# Substitutions in a minibinder against a Sukkupivirus helix-turn-helix protein

The target is the helix-turn-helix DNA binding domain protein from Sukkupivirus.

Target sequence: MSERAEEVRVSDAKILASVGMARVVLSVEEMWVIHGLLEQFREQRGALGDITDKGVNLAALQGRVYNMIERMEW

Starting binder: PVISLLEFARELSDGLEEIGSFGDPRVDRASERLIEVTDEASEQADGDYIPSETARKLLSAFTELVRELQRAA

Computed backbone of the complex, before any changes:
Amino acid sequence: MSERAEEVRVSDAKILASVGMARVVLSVEEMWVIHGLLEQFREQRGALGDITDKGVNLAALQGRVYNMIERMEW
Amino acid sequence: PVISLLEFARELSDGLEEIGSFGDPRVDRASERLIEVTDEASEQADGDYIPSETARKLLSAFTELVRELQRAA
């Protein structure tokens, strides 16, 4: 068995058990799913009470994700 | 187009640390685990490549955080 580097997609979730290095990747589509989950979380938590400071930090996290997506599209 | 999970997890971890708490203990636990594994992976990385064992841990931690966010959302 030879050591080798692997590129593995997150959505496929399989990594070889053999000795080696791996690069796990995710697509822009998967990043948009994460962004959407954060948006839903913000909306639900905001409706349940005052989370102003947490809402600002969640929006900032969404912004980080958005910026990463935008950079990839270039 | 794709991005490495390590690169995405690094950026995500910085943001998670700023939040501190999502107000949900399972989400918070998954968040802390991802931060820990991302740090471990960064120490072992050669560019975007990490040992397969560490890659499994990173993927597992990331997947668990996604799962808990979906539950809580």

All structures and binding changes here come from computational prediction, not laboratory measurement.

## G15→N and A55→P

This variant is predicted to bind far less strongly than the starting design, which remains the current lead. Binder G15, in helix 1, lies near target L61 and R64, while binder A55, in helix 3, grazes target A22 and V24. The variant cannot be placed reliably, so its contacts are unknown. Asparagine may crowd a tight spot, and proline may distort its helix.

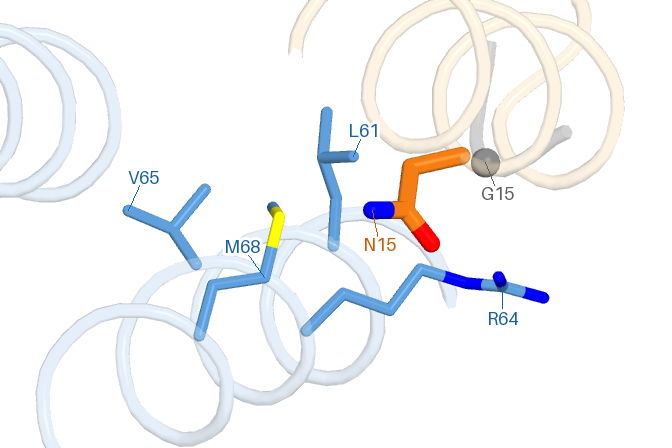
G15→N laid onto the earlier pose, with the old side chain gray, the new one orange, and target L61, R64, V65 and M68 blue. Dashes in these pictures mark polar contacts in a single prediction; a bond that most other predictions lack is treated as absent in the text.

## L16→T and D46→G

Predicted affinity comes out behind the current lead's. Threonine skims target L61 as leucine did, while glycine gives up a faint loop contact with target M21. Binder I3, L5 and L12 also lose hydrophobic contacts. Threonine's poorer helix propensity or a floppier loop could be responsible.

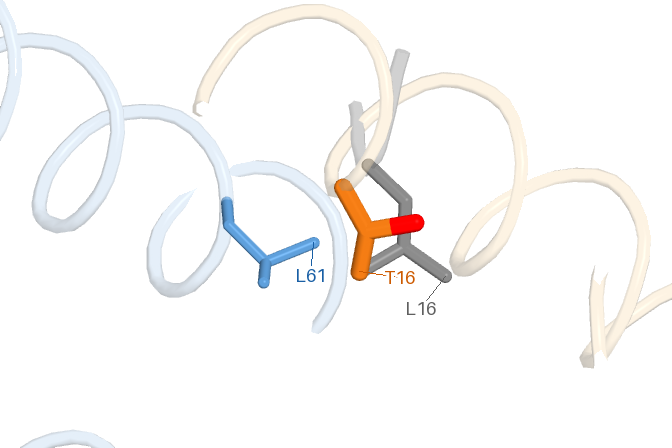
L16→T beside target L61.

## P1→S and I19→V

The computed effect is favorable for binding, and both substitutions are carried forward. Serine trades proline's packing against target V28 for light contacts in the same area. Valine, one carbon smaller than isoleucine, still meets target N57, L58 and L61. These contacts do not explain the gain.

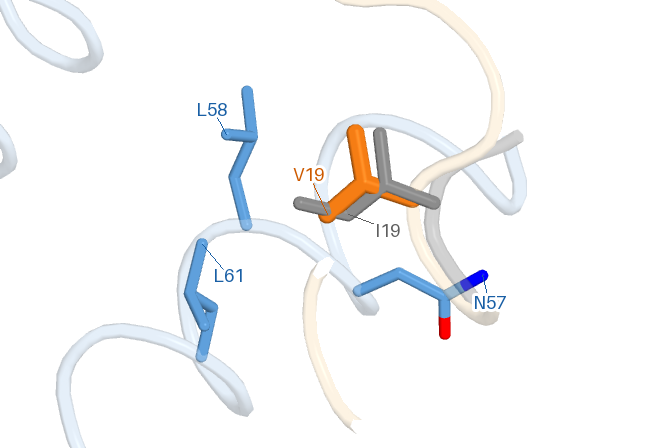
I19→V with target N57, L58 and L61.

## D14→Q and S52→K

Following these substitutions, the modelled complex shows impaired binding. Binder Q14 turns a marginal contact with target R64 into a hydrogen bond. Binder K52 keeps the backbone hydrogen bond to target G20 and adds packing there and on I15. These local gains leave the decline unexplained, though binder Y49 does shift from target A5 toward L16.

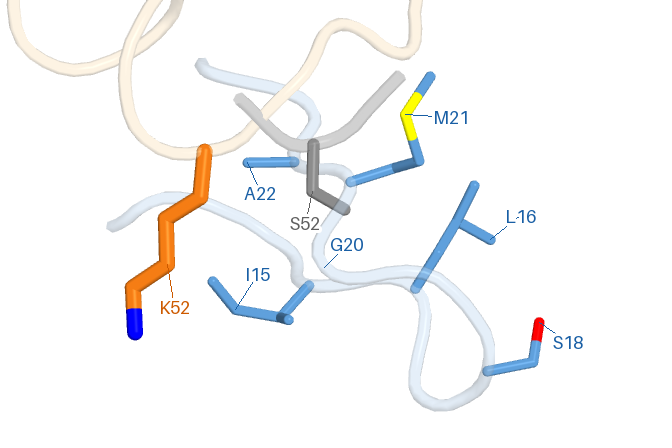
S52→K with target I15, G20 and their neighbors.

## R56→L and Q70→F

This variant is expected to bind about as strongly as the current lead and is not kept. Leucine drops arginine's contact with target I15, and phenylalanine rests on target L37 as glutamine did. Neither original side chain looks essential, although opposing effects could cancel.

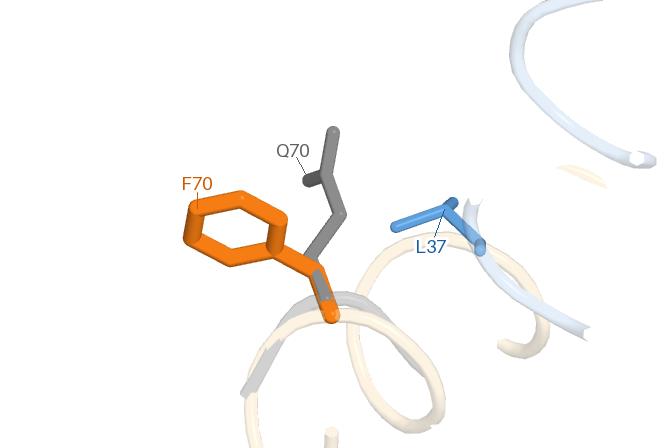
Q70→F beside target L37.

## Y49→W and P51→Q

Set against the current lead, predicted affinity falls behind. Tryptophan keeps tyrosine's contacts with target M21, A22 and R23 but loses A5. Glutamine only brushes target M21, against which proline sat firmly. Losing proline's rigidity may loosen this binder loop, but the two effects cannot be separated.

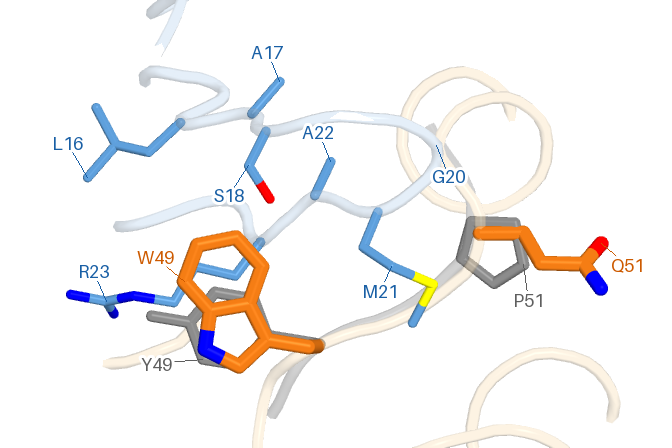
Y49→W and P51→Q with target G20, M21, A22, R23 and nearby residues.

## L5→I and F8→W

The predicted effect is strongly unfavorable for binding. Isoleucine retains the backbone hydrogen bond to target V24, and tryptophan meets the same target pocket as phenylalanine: L26, M31, I34, V65 and M68. However, binder I3, Y49 and L59 each lose a contact. A bulkier ring or a β-branched helix residue may shift how the binder seats.

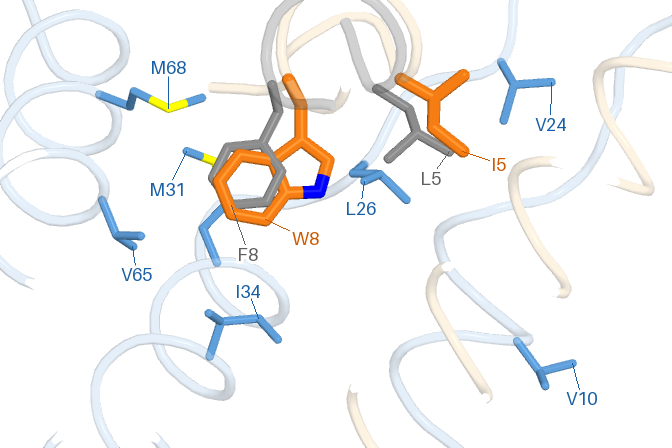
F8→W and L5→I among target V24, L26, M31, I34, V65 and M68.

## D14→E and E18→R

With this pair, the complex shows improved predicted binding, and the variant becomes the current lead. The longer binder E14 forms a salt bridge with target R64, which aspartate scarcely reached. Binder R18 keeps the backbone hydrogen bond to target N57, but replaces its own bridge to R64 with a close like charge.

Elsewhere, binder D24 pairs with target R45, and binder L16 settles against target L61. Together, these gains may outweigh the repulsion.

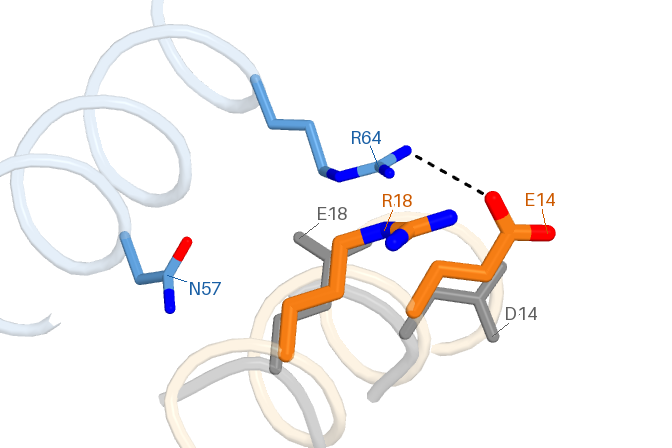
E18→R and D14→E with target N57 and R64.

## E7→L and Y49→A

This variant is predicted to bind less strongly than the current lead. Leucine removes binder E7's salt bridge with target R71 and only grazes M68. Alanine reaches just target M21, where tyrosine also covered A5, A22 and R23. Either loss could account for the decline.

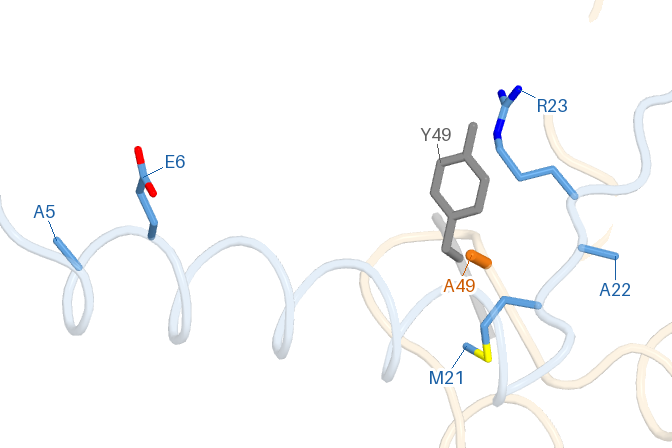
Y49→A with target A5, E6, M21, A22 and R23.

## V19→I and Y49→R

Computed affinity comes out far behind the current lead's. The restored isoleucine has the same partners as valine, but neighboring binder F22 loses target L58 and L61. Binder R49 holds target M21 and A22 while losing A5 and R23. Repulsion from target R23 is plausible, as is crowding by isoleucine.

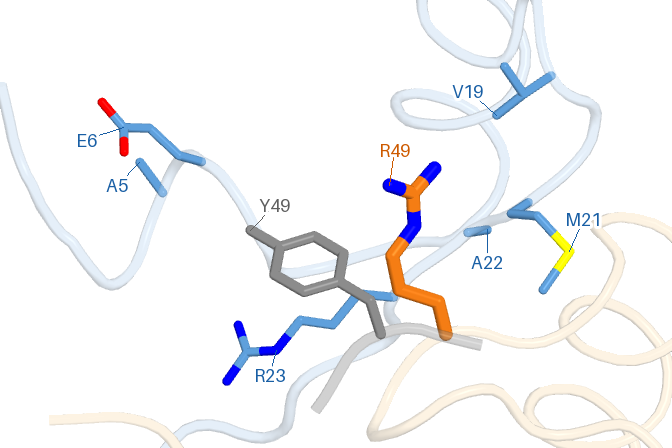
Y49→R with target A5, M21, A22, R23 and their neighbors.

## D24→N and Y49→F

The modelled effect is unfavorable for binding. Neutral asparagine cannot keep binder D24's salt bridge with target R45. Phenylalanine preserves tyrosine's packing on target A5, M21, A22 and R23. That makes the lost charge the likelier cause, without excluding the missing hydroxyl.

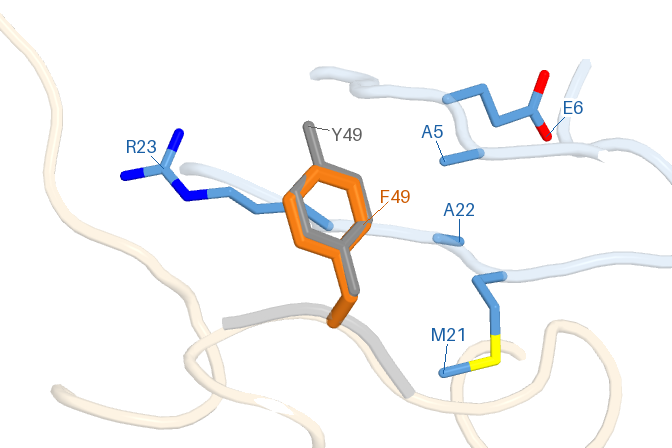
Y49→F with target A5, E6, M21, A22 and R23.

## I3→K and E11→A

After these substitutions, predicted binding is severely impaired. Lysine keeps the binder strand's backbone hydrogen bond to target L26 but stops packing against it, and brings a charge beside target M31 and M72. Alanine still touches target M68 but forfeits binder E11's salt bridge to target R64. Both a charge on a nonpolar patch and a broken ion pair could be costly.

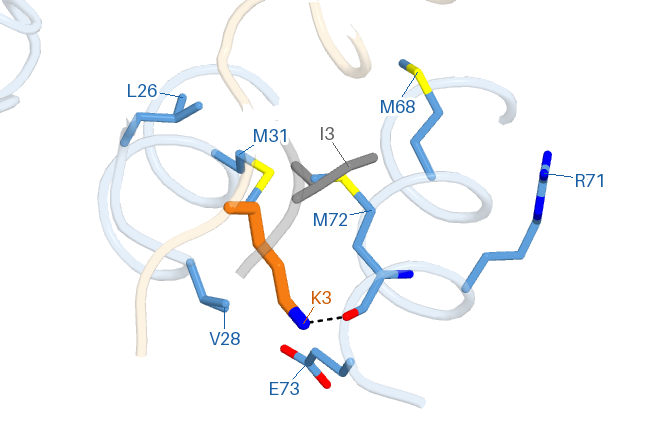
I3→K with target L26, M31, M72 and surrounding residues.

## L59→F and L69→F

This variant is expected to bind much less strongly than the current lead. Binder F59 abandons leucine's contacts with target V10 and A13 and merely skims V24. Binder F69 engages target L38 and F41 more fully than leucine did. Distant contacts also disappear, including the bridge to target R45, suggesting that extra bulk on helix 3 disturbs the overall fit.

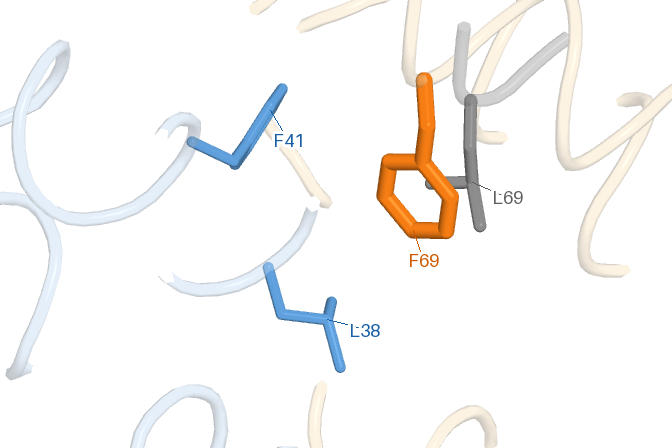
L69→F beside target L38 and F41.

## L12→F and Y49→W

Predicted affinity comes out ahead, making this variant the current lead. Binder L12 touched only target L61, whereas phenylalanine also reaches I34, L38 and V65, apparently filling spare hydrophobic space. Tryptophan keeps target M21, A22 and R23 and exchanges A5 for L16 and A17.

Y49→W accompanied a decline when paired with P51→Q. The gain may therefore come mainly from F12, or tryptophan may need the proline-supported loop; no variant isolates either.

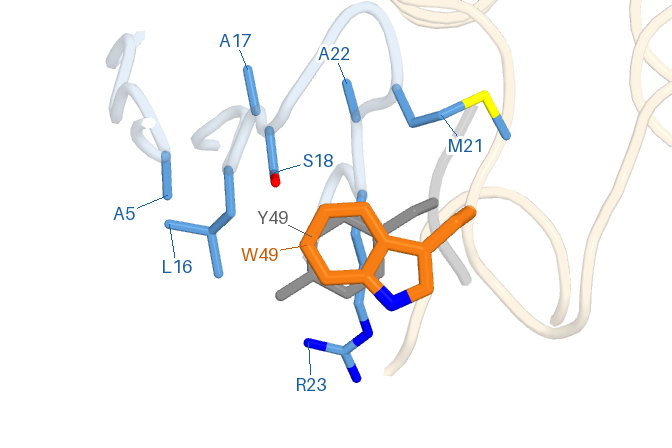
Y49→W with target L16, A17, M21, A22, R23 and their neighbors.

## V2→S and Q70→R

The expected effect is roughly neutral for binding, and the current lead stays. Serine keeps valine's contact with target V25 but loses L26, which binder I3 picks up. Arginine lies against target L37 as glutamine did, suggesting that this contact accepts varied chemistry.

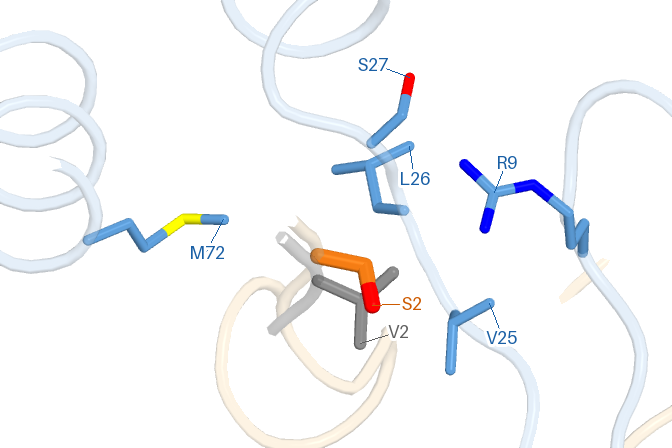
V2→S with target R9, V25, L26, S27 and M72.

## F62→N and Q70→R

Following these substitutions, modelled binding is essentially unchanged, and neither is kept. Asparagine gives up phenylalanine's packing against target L26 and I34, while arginine again meets target L37. Binder I3 and V66 take up target L26 and I34 respectively, which may compensate for the missing ring.

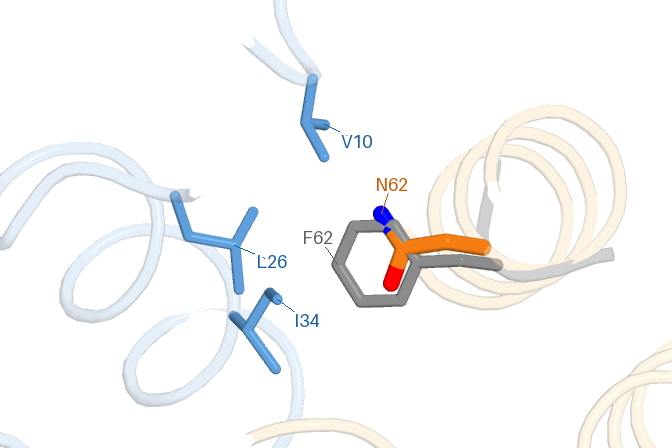
F62→N with target V10, L26 and I34.

## The final design and what the target favors

The best design carries P1→S, L12→F, D14→E, E18→R, I19→V and Y49→W. It is predicted to bind far better than the start, with a confidently modelled interface.

Final binder: SVISLLEFAREFSEGLERVGSFGDPRVDRASERLIEVTDEASEQADGDWIPSETARKLLSAFTELVRELQRAA

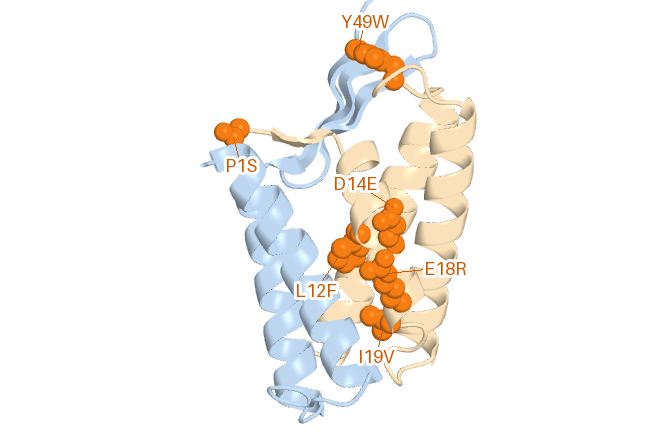
The final complex, with the target pale blue, the binder pale orange and side chains that differ from the start as orange spheres.

Because substitutions came in pairs, preferences at single positions are inferences. The predictions favor a closely fitted hydrophobic face: binder I3, L5 and F8 around target V24, L26 and M31, binder F12 between target I34, L38, L61 and V65, and binder L16, V19 and F22 along target L61. They also favor acidic side chains alongside it, with binder E11 and E14 facing target R64 and binder D24 facing target R45.

In the binder loop, they favor an aromatic residue at 49 and proline at 51, lying over target M21 to R23. Backbone hydrogen bonds from binder positions 3, 5, 50 and 52 anchor target L26, V24, A22 and G20 respectively. Binder positions 2, 56, 62 and 70 appear tolerant.

The predictions argue against positive charge at binder positions 3 and 49, extra bulk at 8, 15 and 59, and proline at 55 within helix 3.